Student: The target is an ImmA/IrrE family metallo-endopeptidase from Rothia: MPYDPYEHADQLGLHVIEGNPGKGNRGLWAGNGIIIIRPGLTCIQFRCTLAHEIVHAEYDPPIIPRHLSPKAEAKADRIAAERLIDRKEFSRLAEMYFDNPTQLAFELGVTPKLLETYIKHHTP

The starting antibody Fv is: VH: QVQLQESGPGLVKPSETLSLTCTVSGFTHKYPGIHWVRQAPGKGLEWLGVIFFDGETDYNTPFTSRLTISVDTSKNQFSLKLSSVTAADTAVYYCARAQKGALEHWGQGTLVTVSS VL: EIVLTQSPDFQSVTPKEKVTITCRASQSVNNFLHWYQQKPDQSPKLLIKHISTLASGIPSRFSGSGSGTDFTLTINSLEAEDAATYYCQQTNKNPLTFGQGTKLEIK

Co-folded model of the target and the binder:
């Protein structure tokens, strides 16, 4: 079964709400079981943002208010990318779209940022 | 510039394993897929499977239990092994390199005959 | 699995005439439809990639068209050297599949 961040959030007992995650952010792990997602995101942006914030909910203790380190952000991107991107589909689509990373990200259903993260950690 | 060359024994006994090597030179990008295609005498082309740059493989459904495709990246050599062969596996076997899906470059092919 | 059906299976054609070969896919293959030429005792050779783009070194008398599920290979002025078997192929989904082939002979 492909990874579904909505189902994963539900399994963890997380409440996903639309709201203001702070200037420059698409999402926030607010603690107390709450993830805030900025309204108006594309479907791809929403899925990627939710997957990223779920990682914070799993690995970062609920500290309110909180500023996460660059290392914590990089870990969340890495884990979200690994969950969202299927290895076999990546191999097939990368061969087809190797010189068009924007289209490759679209076909994989992820943001260019998460695709870049995936490539960094999954190519020799 | 890209060149592929198949090699291996031309005769294999029934029930044994067919083993072929494809040597590839002239890679022009970092995401190559190396495909294996066969053609029985007088018949059409049949896709067997693929191996990608990261070692991931995908096999055509009838072959999933008998086929192994592998790579030795230090030598740019790709191997095909097909176990439990019968006369139905007699064919010319090709390796080919894909670029954006299309099989741009083909080896010359090697005939493998399955016979007692 | 995506089935490709070519038409005709066989065609005998007079030199200098126009030849049309069709390929119909059982489901959409987007633009991942390619054409190969295979002469006797030779490897297949890529003619046209992604519906309509000529492969390197292929004469301009060859062209491709179509969309979705219906595709056409055209040879606008047949030459004797074009006697061969022609295959369409889709690479949109694994397993990759080929059409059954169209054998072209010169009258």
């Amino acid at each position: 079964m492909p990874y579904d961040p909505y189902e994963h959030a539900d399994q963890l007992g997380l409440h996903v709400i639309e709201g203001n995650p702070g200037k420059g952010n698409r999402g926030l792990w607010a603690g107390n079981g709450i993830i805030i997602i900025r309204p108006g995101l594309t479907c791809i942006q929403f899925r990627c943002t939710l997957a990223h914030e779920i990682v914070h909910a799993e690995y970062d203790p609920p500290i309110i208010p909180r500023h996460l380190s660059p290392k914590a952000e990089a870990k969340a991107d890495r884990i979200a990318a690994e969950r969202l991107i299927d290895r076999k589909e990546f191999s097939r689509l990368a061969e087809m779209y190797f010189d068009n990373p924007t289209q490759l990200a679209f076909e994989l259903g992820v943001t260019p940022k998460l695709l870049e993260t995936y490539i960094k950690h999954h190519t020799p | 510039q890209v060149q592929l060359q198949e090699s291996g024994p031309g005769l294999v006994k029934p029930s044994e394993t067919l083993s072929l090597t494809c040597t590839v030179s002239g890679f022009t990008h970092k995401y190559p897929g190396i495909h294996w295609v066969r053609q029985a005498p007088g018949k059409g082309l049949e896709w067997l499977g693929v191996i990608f740059f990261d070692g991931e493989t995908d096999y055509n459904t009838p072959f999933t239990s008998r086929l192994t495709i592998s790579v030795d990246t230090s030598k740019n050599q790709f191997s095909l092994k097909l176990s439990s062969v019968t006369a139905a596996d007699t064919a010319v076997y090709y390796c080919a390199r894909a670029q954006k899906g299309a099989l741009e470059h083909w080896g010359q092919g090697t005939l493998v005959t399955v016979s007692s | 699995e995506i089935v490709l059906t070519q038409s005709p299976d066989f065609q005998s054609v007079t030199p200098k005439e126009k030849v049309t070969i069709t390929c119909r896919a059982s489901q959409s293959v987007n633009n991942f439809l390619h054409w190969y030429q295979q002469k006797p005792d030779q490897s297949p050779k890529l003619l046209i990639k992604h519906i309509s783009t000529l492969a390197s070194g292929i004469p301009s008398r060859f062209s491709g068209s179509g969309s979705g599920t219906d595709f056409t290979l055209t040879i606008n002025s047949l030459e004797a050297e074009d006697a061969a078997t022609y295959y369409c192929q889709q690479t949109n989904k694994n397993p990759l599949t080929f059409g059954q082939g169209t054998k072209l002979e010169i009258k």

Where do they meet?

Tutor: Mainly along the target's helix from Arg87 to Tyr97 and the loop residues Phe98 and Asp99. Antibody residues carry H: or L: for heavy or light chain, numbered sequentially along each; target residues have no prefix. All structures and outcomes here are computed, not measured.

Student: H:His29 rests on Phe98, H:Gln99 grazes it, and H:Glu56 forms a salt bridge with Arg87. What do H:H29L, H:E56D and H:Q99R do together?

Tutor: The mutant ranks far lower than the start. It cannot be placed reliably on the target, so contacts cannot tell us which mutation is responsible.

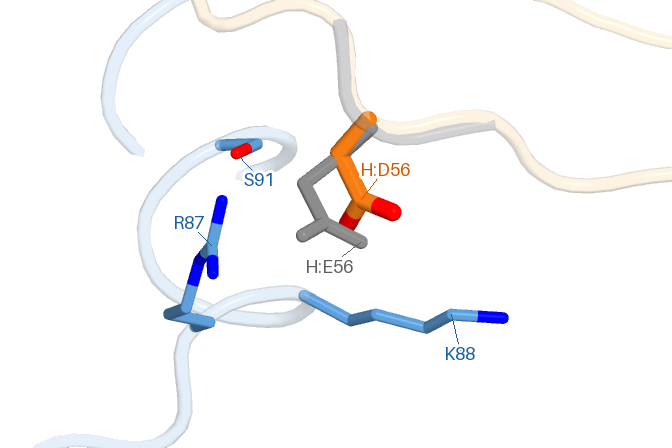
H:E56D laid onto the parent's pose near Arg87, Lys88 and Ser91, with the old side chain gray, the new orange and the target blue. In every panel, a dashed line is a polar contact in that particular model; the description keeps to bonds found in a majority of the models.

Student: H:Phe52, in CDR-H2, lies against Ser91, Arg92 and Glu95. What about H:F52Y?

Tutor: Predicted affinity rises sharply, making this the parent sequence for further mutants. Tyrosine keeps those partners, while H:Gly33 and H:Ala98 gain contacts with Glu95, and L:Asn94 with Arg92. The hydroxyl may suit these polar surroundings and help neighboring loops settle.

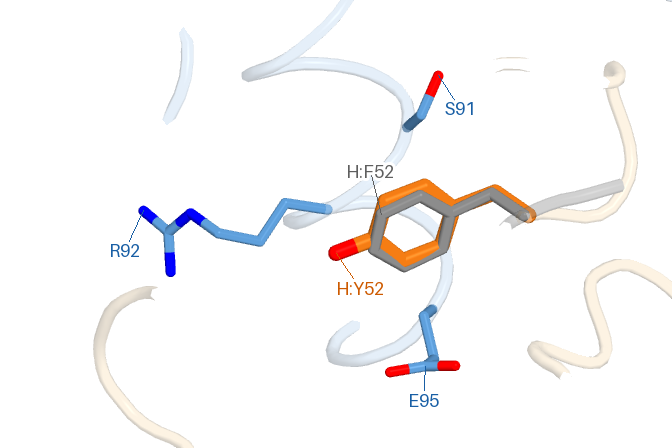
H:F52Y beside Ser91, Arg92 and Glu95.

Student: And H:E56D alone, where glutamate pairs with Arg87 and touches Ser91?

Tutor: It underperforms badly in silico. Aspartate pairs with Lys88 instead, and H:Asp54 loses its backbone hydrogen bond to Arg87. The charge is unchanged, so the extra reach of glutamate probably matters.

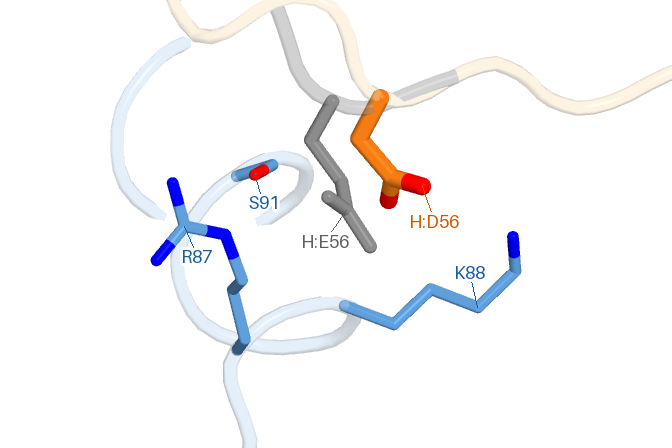
H:E56D with Arg87, Lys88 and Ser91.

Student: H:Asp54 hydrogen-bonds to Ser91 as well as Arg87. How does H:D54T fare?

Tutor: It ranks higher and becomes the parent sequence. Threonine keeps both bonds and adds packing against Phe90 and Ser91, plausibly because it offers a methyl group alongside a compact polar group.

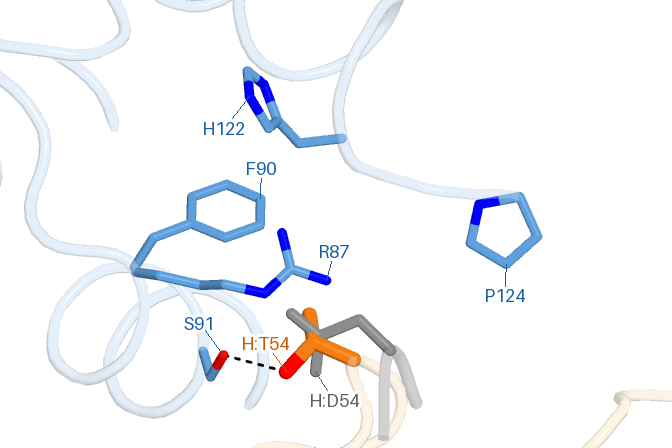
H:D54T near Arg87, Phe90 and Ser91.

Student: H:Asp58 only brushes Lys88. What does H:D58E do?

Tutor: It is predicted to be tolerated, with no real gain, and is not kept. Glutamate skims Lys88 and Arg92 without forming a salt bridge, which may be why little changes.

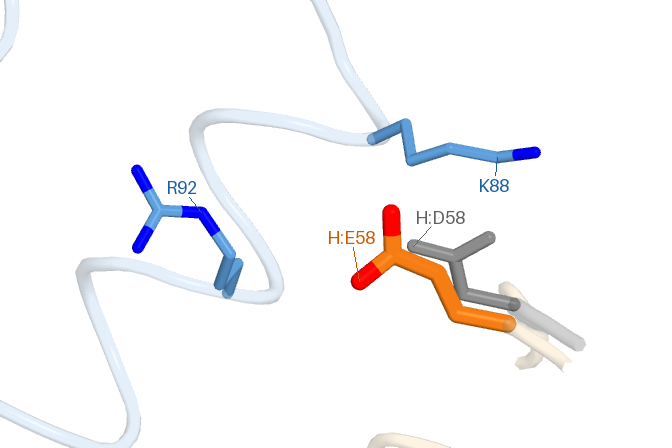
H:D58E near Lys88 and Arg92.

Student: Consider H:K30M, L:F32L and L:T91Y. L:Phe32 covers Met96 and Tyr97, while H:Lys30 just reaches Pro124 and L:Thr91 grazes Met96.

Tutor: That is a poorer predicted binder. L:Tyr91 hydrogen-bonds to Glu95 and packs against Met96, but L:Leu32 loses Tyr97, and H:Met30 has no lasting contact. Losing the aromatic ring at L:32 may outweigh the gains, though the effects cannot be separated.

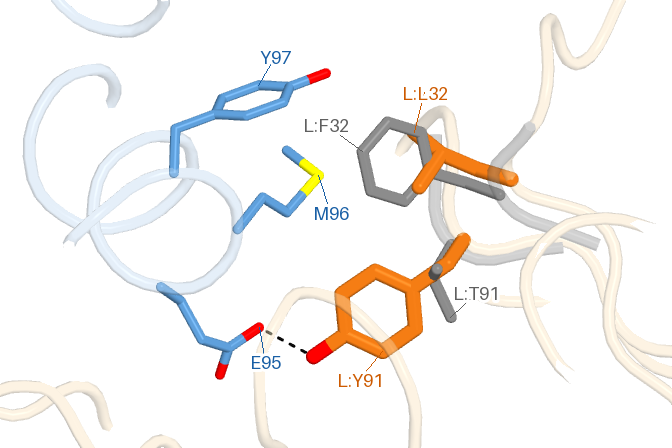
L:F32L and L:T91Y with Glu95, Met96 and Tyr97.

Student: What about H:P32Y, H:K100R and L:N92I? H:Pro32 has no regular partner, and the L:Asn92 backbone bonds to Arg92. H:Lys100, in CDR-H3, bonds backbone to backbone with Glu95, leans on Phe98 and pairs with Asp99.

Tutor: This mutant outperforms the parent sequence in silico, and all three mutations carry forward. H:Arg100 keeps lysine's contacts and adds packing against Asp99, H:Tyr32 brushes Glu95, and L:Ile92 retains the backbone bond. H:Gln99 also settles onto Phe98. A snugger fit around that target loop may help, but no single mutation can take the credit.

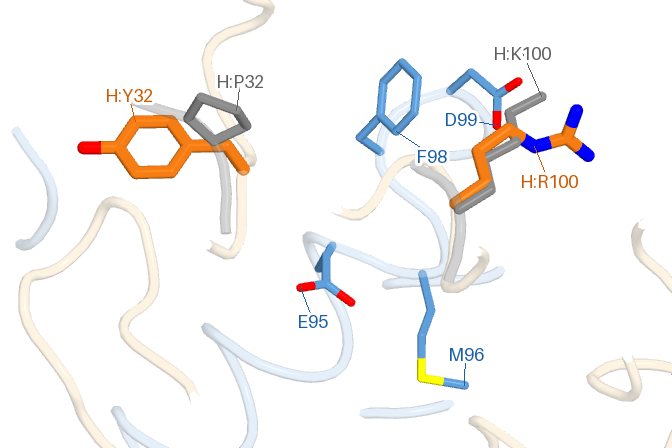
H:K100R and H:P32Y with Glu95, Phe98 and Asp99.

Student: H:Thr54 bonds to Arg87 and Ser91 and touches Phe90. What happens with H:T54Y?

Tutor: Predicted affinity falls steeply. Tyrosine reaches His122, Thr123 and Pro124, even bonding to the His122 backbone, but gives up both original hydrogen bonds. The ring seems too large to preserve them, and touching more residues does not compensate.

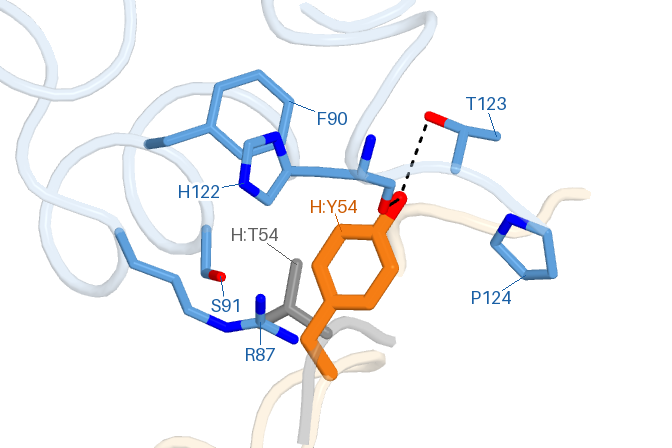
H:T54Y among Arg87, Phe90, Ser91, His122 and Pro124.

Student: And H:F53N, H:Q99R and H:R100K? H:Phe53 sits against Phe90, Thr123 and Pro124, H:Gln99 against Phe98, and H:Arg100 against Glu95, Phe98 and Asp99.

Tutor: The combination ranks lower. H:Arg99 still meets Phe98 and H:Lys100 keeps the salt bridge, but H:Asn53 makes no consistent contact. The lost hydrophobic packing is the likeliest cause.

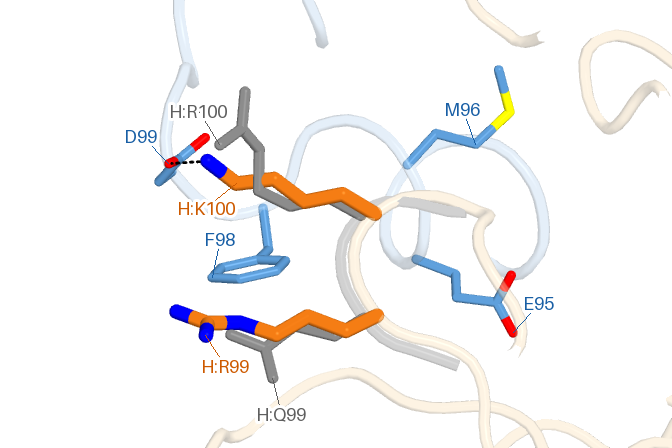
H:R100K and H:Q99R near Glu95, Phe98 and Asp99.

Student: H:Gly101 makes only glancing contact with Glu95 and Met96. How does H:G101L compare?

Tutor: It is predicted to be damaging. Leucine packs against Arg92 and Met96, and its backbone bonds to Glu95, but Glu95 loses its hydrogen bond from H:His35 and its packing with H:Tyr52. The added bulk probably disturbs that arrangement.

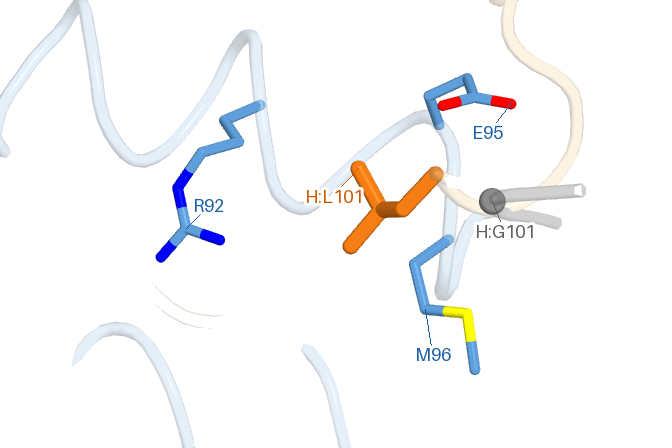
H:G101L with Arg92, Glu95 and Met96.

Student: Take H:Y31W, H:F53A and H:T54D. H:Tyr31 lies on Ala94 and Phe98, while H:Phe53 and H:Thr54 share Phe90.

Tutor: It is a much poorer predicted binder. Tryptophan adds Phe90 and Pro124, but H:Ala53 keeps only Pro124, and H:Asp54 keeps its hydrogen bonds without the packing. Aspartate already ranks below threonine there, and removing the neighboring ring probably adds to the cost.

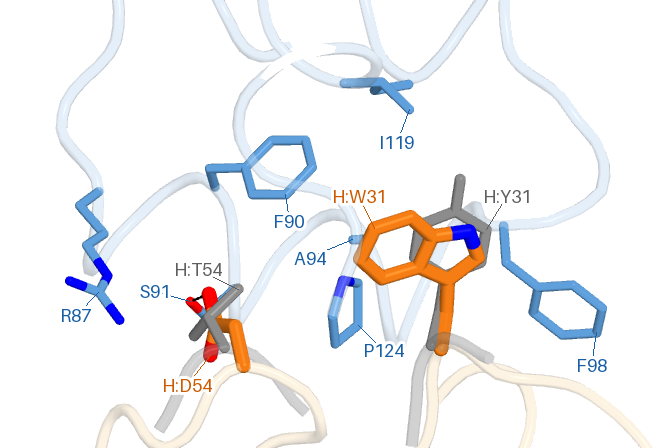
H:Y31W and H:T54D with Phe90, Ser91, Ala94 and Phe98.

Student: L:Ile92, in CDR-L3, hydrogen-bonds to Arg92. What does L:I92T change?

Tutor: Predicted affinity is about level, and isoleucine stays. Threonine makes the same bond, which comes from the backbone and so presumably depends little on the side chain.

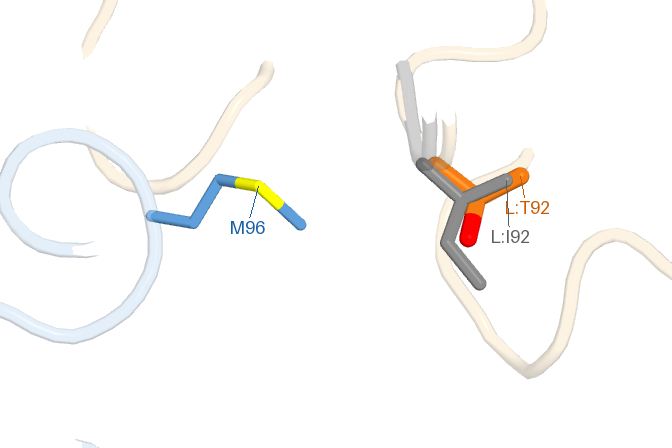
L:I92T near Met96.

Student: What about H:R100K alone, where arginine engages Glu95, Phe98 and Asp99?

Tutor: It ranks about the same, so arginine remains. Lysine engages all three and keeps the salt bridge. This suggests that exchanging these two residues explains little of either earlier triple mutant involving that swap.

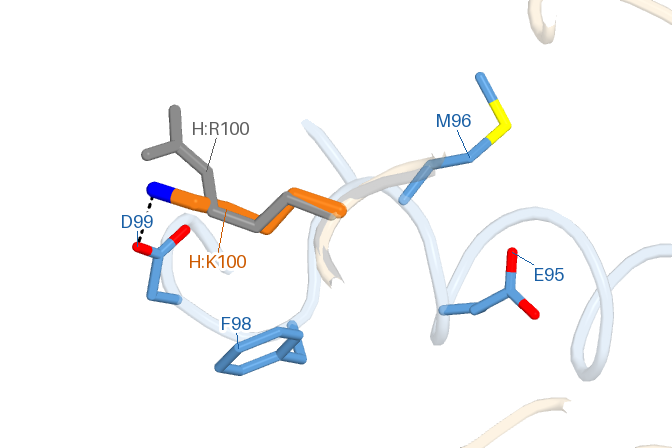
H:R100K beside Glu95, Phe98 and Asp99.

Student: And H:R100F, starting from those same contacts?

Tutor: It underperforms in silico. Phenylalanine preserves the Glu95 backbone bond and the Phe98 packing but cannot pair with Asp99, so the positive charge appears useful.

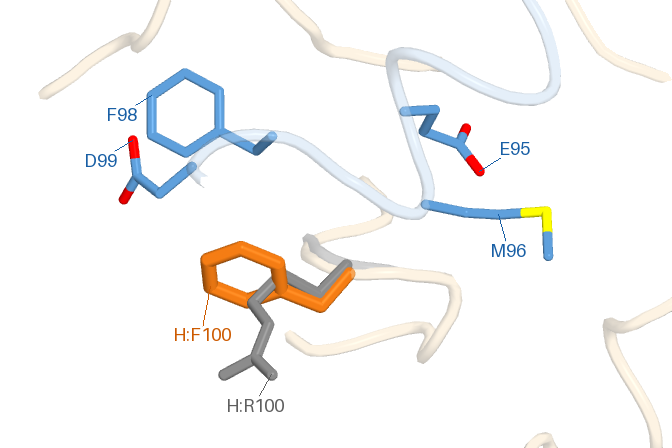
H:R100F beside Glu95, Phe98 and Asp99.

Student: H:Tyr52 spans Ser91, Arg92 and Glu95. What does H:Y52K do?

Tutor: It is predicted to be severely damaging, and no dependable complex emerges. Perhaps a flexible lysine cannot replace a flat ring against the helix, particularly beside the positive Arg92.

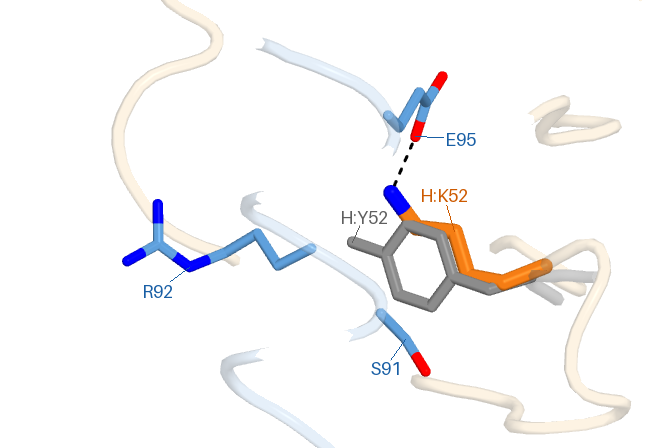
H:Y52K with Ser91, Arg92 and Glu95.

Student: How about H:Y52I, H:T54L and L:N94D? Both original heavy-chain residues grip the helix around Ser91, and L:Asn94 now only skims Arg92.

Tutor: This ranks far lower, again without a trustworthy placement. Losing the ring and threonine's hydroxyl could both matter, but there are no contacts to confirm it.

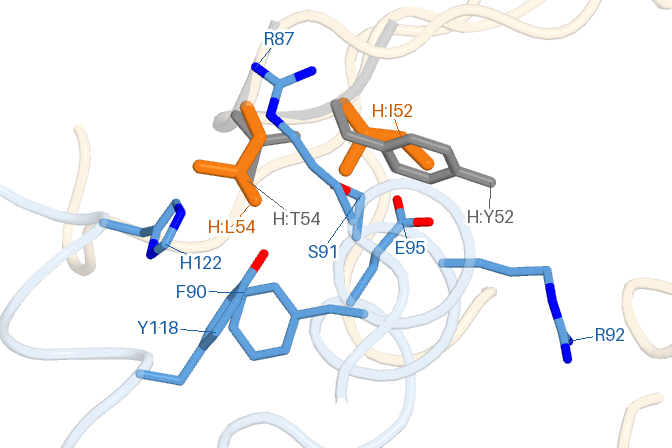
H:T54L and H:Y52I near Arg87, Phe90, Ser91 and Glu95.

Student: And H:T54A, H:Q99V and H:R100E? Threonine holds Arg87, Phe90 and Ser91, glutamine touches Phe98, and arginine pairs with Asp99.

Tutor: Predicted affinity falls a long way. H:Val99 still meets Phe98, but H:Ala54 disengages, and H:Glu100 loses the Glu95 backbone bond while placing a negative charge near Asp99. Repulsion and lost anchoring probably combine.

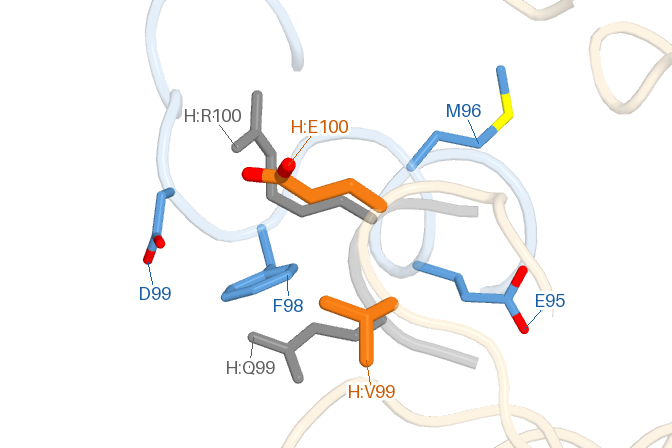
H:R100E and H:Q99V with Glu95, Phe98 and Asp99.

Student: Which sequence ranks highest overall?

Tutor: The one carrying H:P32Y, H:F52Y, H:D54T, H:K100R and L:N92I, a far better predicted binder than the start, with a confidently modelled interface: VH: QVQLQESGPGLVKPSETLSLTCTVSGFTHKYYGIHWVRQAPGKGLEWLGVIYFTGETDYNTPFTSRLTISVDTSKNQFSLKLSSVTAADTAVYYCARAQRGALEHWGQGTLVTVSS VL: EIVLTQSPDFQSVTPKEKVTITCRASQSVNNFLHWYQQKPDQSPKLLIKHISTLASGIPSRFSGSGSGTDFTLTINSLEAEDAATYYCQQTIKNPLTFGQGTKLEIK

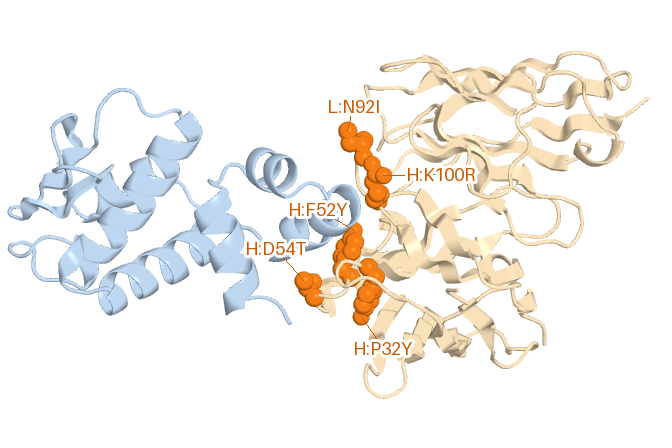
The whole final complex, target pale blue and antibody pale orange, with side chains that differ from the start as orange spheres.

Student: So what does this target want from a binder?

Tutor: The predictions favor a CDR-H2 fitted closely to the helix: tyrosine at H:52 across Ser91, Arg92 and Glu95, a compact threonine at H:54 that both bonds and packs, and glutamate at H:56, long enough to reach Arg87. They also favor arginine or lysine at H:100 opposite Asp99, and glycine over leucine at H:101, near Glu95. Phenylalanines at H:53 against Phe90 and at L:32 against Met96 and Tyr97 look valuable, though that evidence comes only from combined mutations. H:58 and L:92 accept the substitutions tried.

They argue against removing the ring at H:52, shortening H:56, dropping the positive charge at H:100, or adding bulk at H:54 or H:101, where new contacts come at the expense of existing hydrogen bonds.